# Designing a minibinder against a CopG-family protein

The target is a CopG-family ribbon-helix-helix protein from Lachnospiraceae.

Target sequence: MEMKTISFKMTDEEIAMLDSEAKRANMSRSDYIRNNINNRAVSVIDKSKEFYQCLIKLNEAIEATELKMGCGELTFIREAEAMLWQQLYL

Starting binder sequence: DEEAEEIARRMLERLEEFGLEEKYEIAERAFEYFASNSGEMSIEELIELVGAALLEVSAMEEEGHDAEALDAIDERLEEMLREAIRAKLRQ

The predicted pose of the binder on its target:
Amino acid sequence: MEMKTISFKMTDEEIAMLDSEAKRANMSRSDYIRNNINNRAVSVIDKSKEFYQCLIKLNEAIEATELKMGCGELTFIREAEAMLWQQLYL
Amino acid sequence: DEEAEEIARRMLERLEEFGLEEKYEIAERAFEYFASNSGEMSIEELIELVGAALLEVSAMEEEGHDAEALDAIDERLEEMLREAIRAKLRQ
């Protein structure tokens, strides 16, 4: 994979902080920056669209099952669902 | 992703190896833990929560609750497990 060079300006204080954190993590400056960008992007994807869509479908299945079995039978599953909804921004 | 599907398949096989009483104990202990912790969950914790819900459904089916109705819930939980594993592999 061919890498491209980009350039941007930072203050001396920002550079010192970046280098300190990269050294603490045992990474080069470039690796540290890439790692922080990749981790942020992965976290956003993990908790938004795909989980929201799965959770909507799960709720539909739970509602259909309650019509057949009664609400009391699914108490723990409803608790798990509530915890999952809590992890999403709606 | 074929890797996430294989990991999920192995996890599901492992979950079915537990006895009925063990499934309930493990699932309910996990629910109590997560109910006590209101913070943001890691992807590993989300996987654990979904696994606990799968154990509960499996135990209910083994006890003879309406298996056809519970299969719909199981199918959606398995999809969620696969999505969580895919997300973990992207990390």
């Amino acid at each position: 994979m061919e890498m491209k060079t980009i350039s941007f300006k930072m203050t001396d204080e920002e550079i010192a902080m970046l280098d300190s954190e990269a050294k603490r993590a045992n990474m080069s400056r470039s690796d540290y920056i890439r790692n922080n960008i990749n981790n942020r992007a992965v976290s956003v994807i993990d908790k938004s669209k795909e989980f929201y869509q799965c959770l909507i479908k799960l709720n539909e299945a739970i509602e259909a099952t309650e019509l057949k079995m009664g609400c009391g039978e699914l108490t723990f599953i409803r608790e798990a669902e509530a915890m999952l909804w809590q992890q999403l921004y709606l | 992703d074929e890797e996430a599907e294989e990991i999920a398949r192995r996890m599901l096989e492992r979950l079915e190896e537990f006895g009925l009483e063990e499934k309930y104990e493990i699932a309910e202990r996990a629910f109590e833990y997560f109910a006590s912790n209101s913070g943001e969950m890691s992807i590993e914790e989300l996987i654990e929560l979904v696994g606990a819900a799968l154990l509960e459904v499996s135990a209910m089916e083994e006890e003879g609750h309406d298996a056809e109705a519970l299969d719909a819930i199981d199918e959606r939980l398995e999809e969620m497990l696969r999505e969580a594993i895919r997300a973990k592999l992207r990390q």

All structures and binding outcomes here are computed predictions, with no affinity measurements behind them.

## Step 1: F34M, I73F and A87H

What happens when the binder receives F34M in helix 2, plus I73F and A87H in helix 4?

Result: The combination is predicted to weaken binding, so the starting design remains the running best. Binder F34 originally rests on target M83, I73 sits among target A61, I62, T65 and L74, and A87 grazes target D46. The variant cannot be placed reliably. A ring at 73 may crowd its pocket, but the mutations are not tested separately.

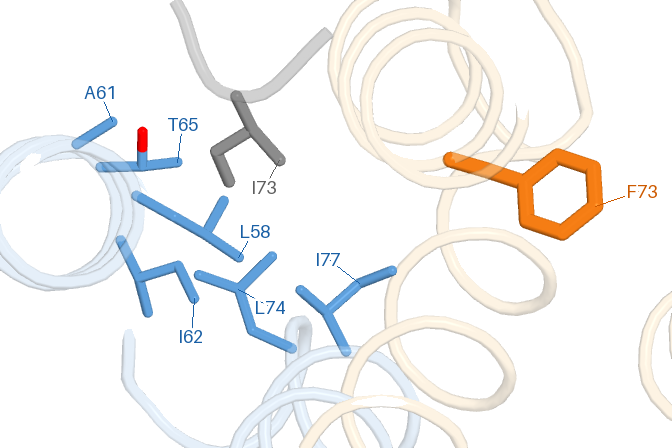
I73F overlaid on the earlier pose, with the old side chain gray, the new one orange, and target residues including A61, I62, T65 and L74 blue. Throughout, dashed lines are the polar contacts of just the one model drawn; a bond that most other predictions lack is treated as absent in the text.

## Step 2: M80V

How does M80V, which shortens a side chain in binder helix 4, fare?

Result: It is predicted to strengthen binding greatly and joins the running best. Methionine touches target C54, L55 and L84, whereas valine meets F51 and C54. Elsewhere, binder E40, M41 and L46 gain contacts with target L90, M83 and L84, respectively. The compact hydrophobic side chain may let the surfaces settle together more closely.

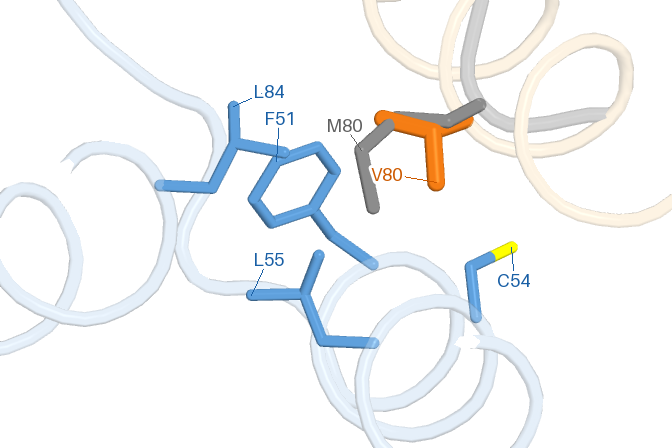
M80V beside target F51, C54, L55 and L84.

## Step 3: L46Q

What does L46Q do in binder helix 3?

Result: The calculation strongly disfavors it, and leucine stays. Binder L46 nestles against target I45, F51, L84 and Q87; with glutamine, no dependable pose emerges. A polar amide probably suits this mostly hydrophobic patch poorly, because it must shed water with few hydrogen-bond partners available.

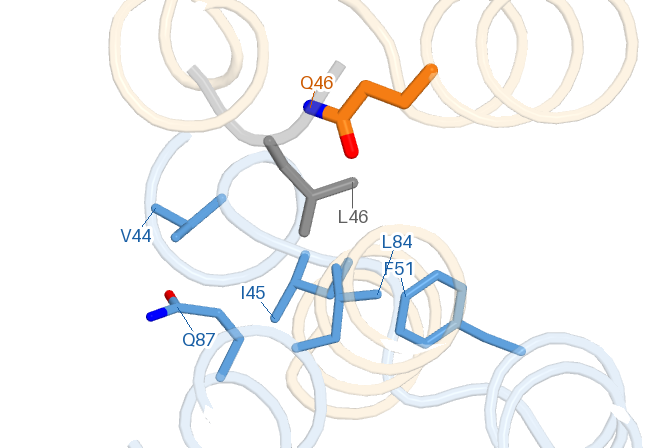
L46Q overlaid on the earlier pose, near target I45, F51, L84 and Q87.

## Step 4: E40H, V50L and H65N

What follows from combining binder loop mutations E40H and H65N with V50L in helix 3?

Result: Predicted binding is about the same, and none is kept. Binder position 40 trades target L90 for target R40, while positions 50 and 65 still touch target L84 and M69, respectively. Binder M41 loses target M83. Leucine, like valine, is aliphatic and appears to do the same job at 50.

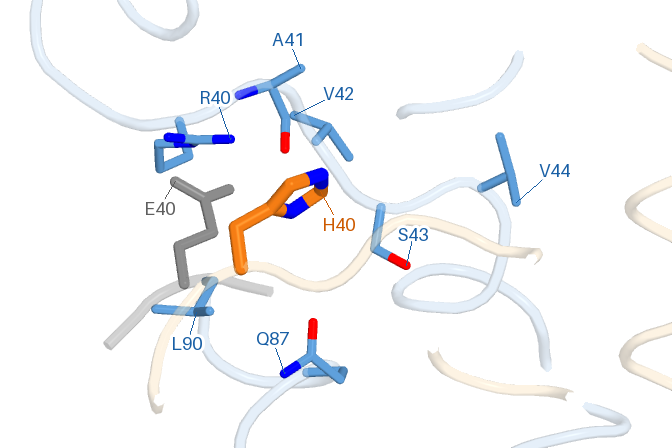
E40H near target R40, V42 and L90.

## Step 5: A53E, H65S and D66S

How does the binder respond to A53E in helix 3, with H65S and D66S in the following loop?

Result: The set is computed to be highly unfavorable and is dropped. Binder A53 lightly brushes target I77 and A80, while H65 and D66 lie against target M69. The variant has no trustworthy pose. Forcing a charge against nonpolar residues is one plausible cause, although the serines could also leave M69 less covered.

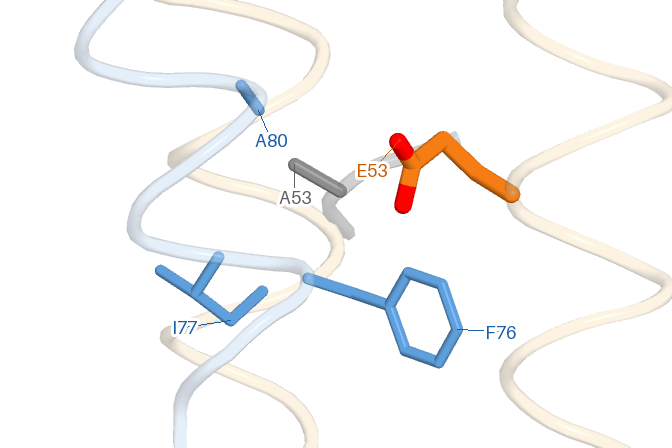
A53E overlaid on the earlier pose, facing target F76, I77 and A80.

## Step 6: L49F

What is the effect of L49F in binder helix 3?

Result: It is predicted to weaken binding sharply, so L49 remains. Both side chains contact target A80, M83 and L84. With phenylalanine, however, binder F34 and M41 lose target M83, and binder L46 loses target L84. The bulkier ring seems to prop its neighbors away from the target helix.

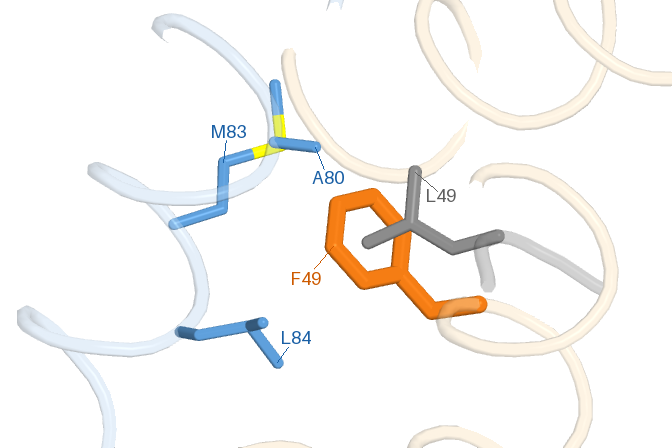
L49F against target A80, M83 and L84.

## Step 7: F31M

What comes of F31M, which replaces a ring with a flexible chain in binder helix 2?

Result: The mutation is favored by the calculation and carried forward. Methionine keeps phenylalanine's contacts with target F76 and A80 and adds E79 and M83, perhaps by bending along the helix. Binder A27 replaces E28 against target F76, and binder M60 loses target E73.

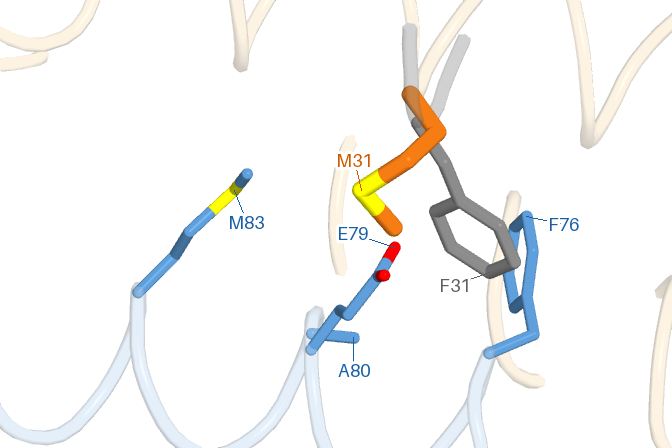
F31M beside target F76, E79, A80 and M83.

## Step 8: A35R and E40R

How do A35R in binder helix 2 and E40R in the adjoining loop perform?

Result: Together they are predicted to strengthen binding, and both enter the running best. Where binder A35 only skims target M83, R35 forms a salt bridge with target E79. Binder R40 retains target L90 and adds V42. Charge pairing and extra packing could both contribute; neither is isolated.

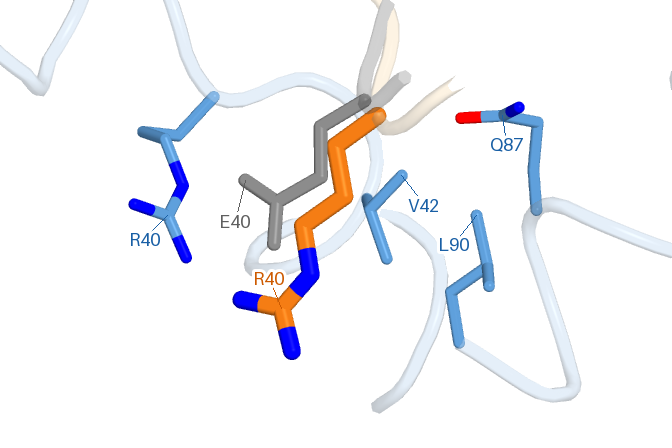
E40R near target V42, Q87 and L90, with the old binder overlaid on the new pose.

## Step 9: M41L and E56K

What happens with M41L in a binder loop and E56K in helix 3?

Result: The pair is computed to be roughly neutral and is not adopted. Binder L41 preserves the packing and backbone hydrogen bond with target Q87 but loses M83. Binder K56 lies against target F76 and I77, just as glutamate does.

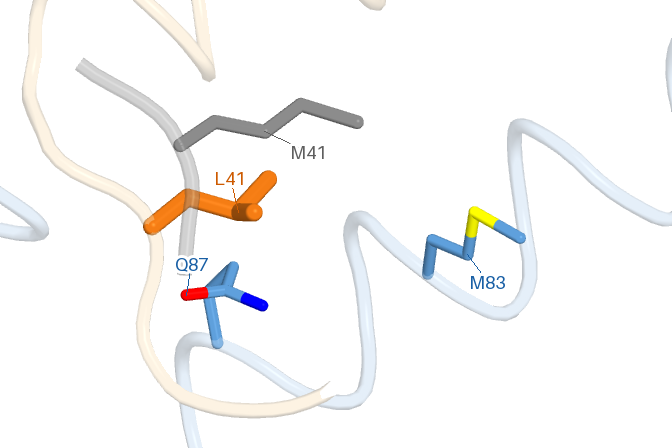
M41L beside target M83 and Q87.

## Step 10: V50W

How does V50W in binder helix 3 compare with the running best?

Result: It is heavily disfavored by the calculation, and valine is retained. Binder V50 touches target L84, while the tryptophan variant's placement is uncertain. Since leucine is tolerated here in step 4, the likely problem is the much larger, rigid indole.

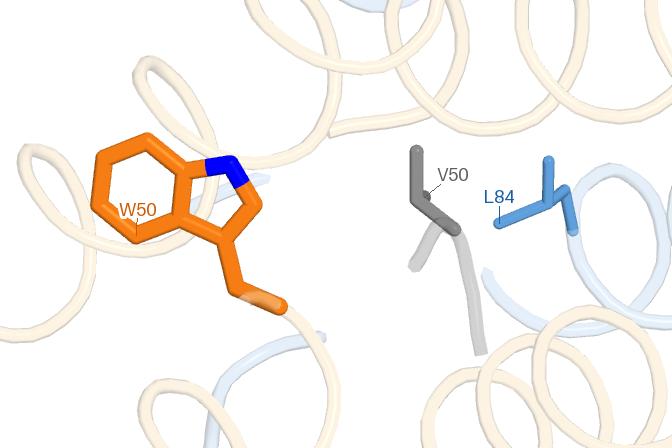
V50W overlaid on the earlier pose, next to target L84.

## Step 11: M41L

What does the binder loop mutation M41L do alone?

Result: Predicted binding hardly changes, so methionine stays. Contact with target M83 again disappears, and binder V80 loses a contact with target L55. The hydrogen bond to target Q87 survives, presumably because it uses the binder's backbone, which leucine can hold similarly.

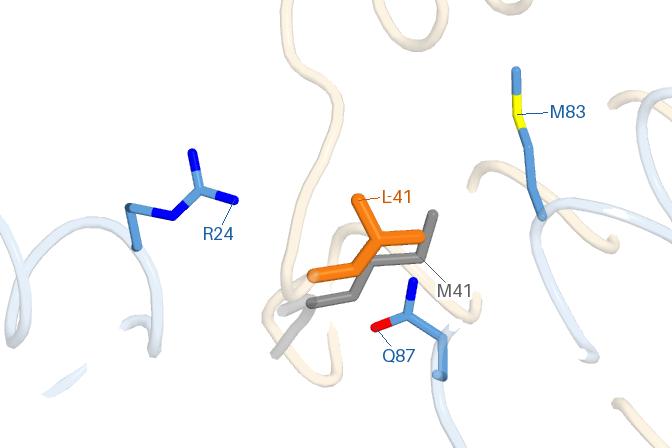
M41L with target R24, M83 and Q87.

## Step 12: E56K

What about the charge reversal E56K alone, in binder helix 3?

Result: The calculation shows no clear preference, and E56 remains. Either residue contacts target F76 and I77, suggesting that the side chain's carbon stretch matters more than its charge. Elsewhere, binder E83 gains target F51 but approaches the like-charged target E50.

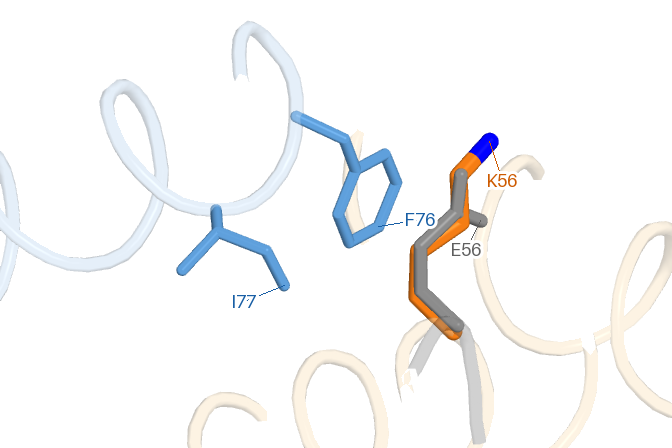
E56K against target F76 and I77.

## Step 13: R35Y and M41Q

What follows from R35Y in binder helix 2 together with the loop mutation M41Q?

Result: They are predicted to weaken binding greatly and are discarded. Binder Y35 touches target M83 and replaces the salt bridge to E79 with a hydrogen bond. Binder Q41 still touches target Q87 but loses M83, and the backbone hydrogen bonds from binder positions 39 and 41 to Q87 vanish. Binder R40 and L70 also lose contacts, although M60 gains target L74. Losing the charge pair, the loop's anchoring or both could explain the decline.

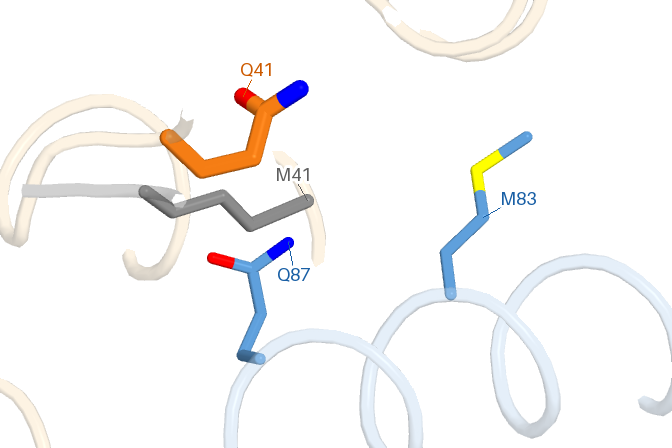
M41Q beside target M83 and Q87.

## Step 14: G39S, E44Q and I73M

How does the binder fare with G39S in a loop, E44Q in helix 3 and I73M in helix 4?

Result: This combination is computed to be very unfavorable, leaving the running best unchanged. Beforehand, binder G39 hydrogen-bonds through its backbone to target Q87, E44 has no consistent target partner, and I73 occupies the pocket by target I62 and L74. The variant yields no reliable arrangement. Serine might distort the loop, or methionine might fit the pocket poorly.

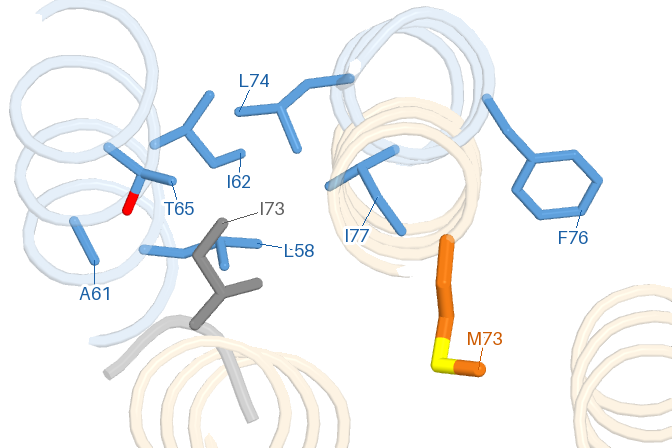
I73M overlaid on the earlier pose, among target A61, I62, T65 and L74.

## Step 15: A69Q

What is the effect of A69Q in binder helix 4?

Result: Computed binding stays about level, and alanine is kept. Glutamine preserves the packing and backbone hydrogen bond with target T65 and reaches K68. That gain may be offset as binder L46, L70 and V80 lose target I45, M69 and L55, respectively.

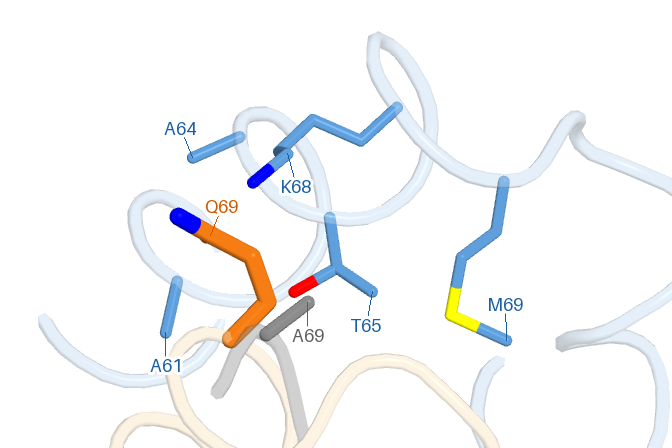
A69Q near target T65, K68 and M69.

## Step 16: I73T, E83W and R86K

What do I73T, E83W and R86K do together in binder helix 4?

Result: The calculation favors the set, which becomes part of the running best. Binder T73 exchanges hydrophobic packing for hydrogen bonds to target T65 and the backbone of A61. Binder position 83 moves from target C54 to E50 and F51, offering a broad, uncharged ring. Neither residue at binder position 86 contacts the target steadily.

Binder A52, M60 and A69 gain target F76, L74 and K68, respectively, while binder R40 loses target L90 and V80 loses target F51 and C54. The contacts suggest T73 or W83 as the source of the gain, without establishing either.

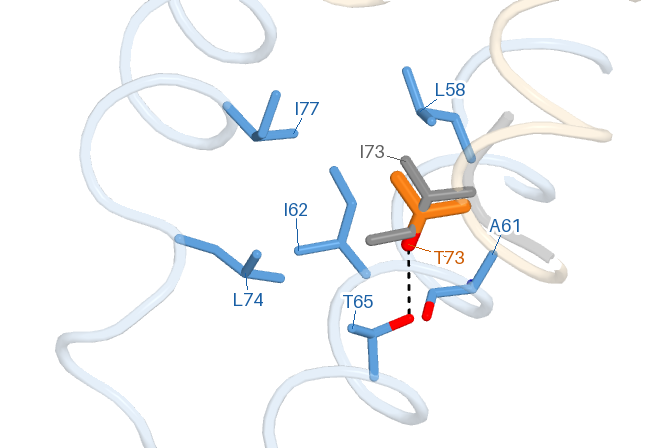
I73T among target A61, I62, T65 and L74.

## What this target wants from a binder

The overall best design carries F31M, A35R, E40R, I73T, M80V, E83W and R86K, and is predicted to bind far more strongly than the start.

Final binder sequence: DEEAEEIARRMLERLEEFGLEEKYEIAERAMEYFRSNSGRMSIEELIELVGAALLEVSAMEEEGHDAEALDATDERLEEVLRWAIKAKLRQ

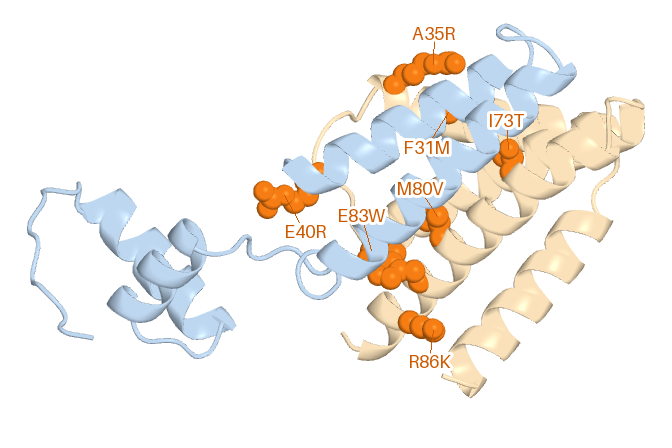
The final complex, with the target pale blue, the binder pale orange and side chains that differ from the start as orange spheres.

The predictions favor moderately sized hydrophobic side chains against target F51, F76, A80, M83 and L84: on the binder, methionine at 31, leucine at 46 and 49, and valine or perhaps leucine at 50. Compact valine at binder position 80 gives the largest predicted gain.

Around this core, the favored designs keep backbone hydrogen bonds from binder G39 and M41 to target Q87, and pair binder R35 with target E79. Binder R35, R40, T73 and W83 are supported only as parts of combinations. Leucine at 41, lysine at 56 and glutamine at 69 make little computed difference.

The predictions argue against polar glutamine at binder position 46 and bulky rings at 49 or 50. More tentatively, since other mutations accompany them, they also disfavor glutamate at 53, phenylalanine or methionine at 73, and changes that loosen the loop's hold on target Q87.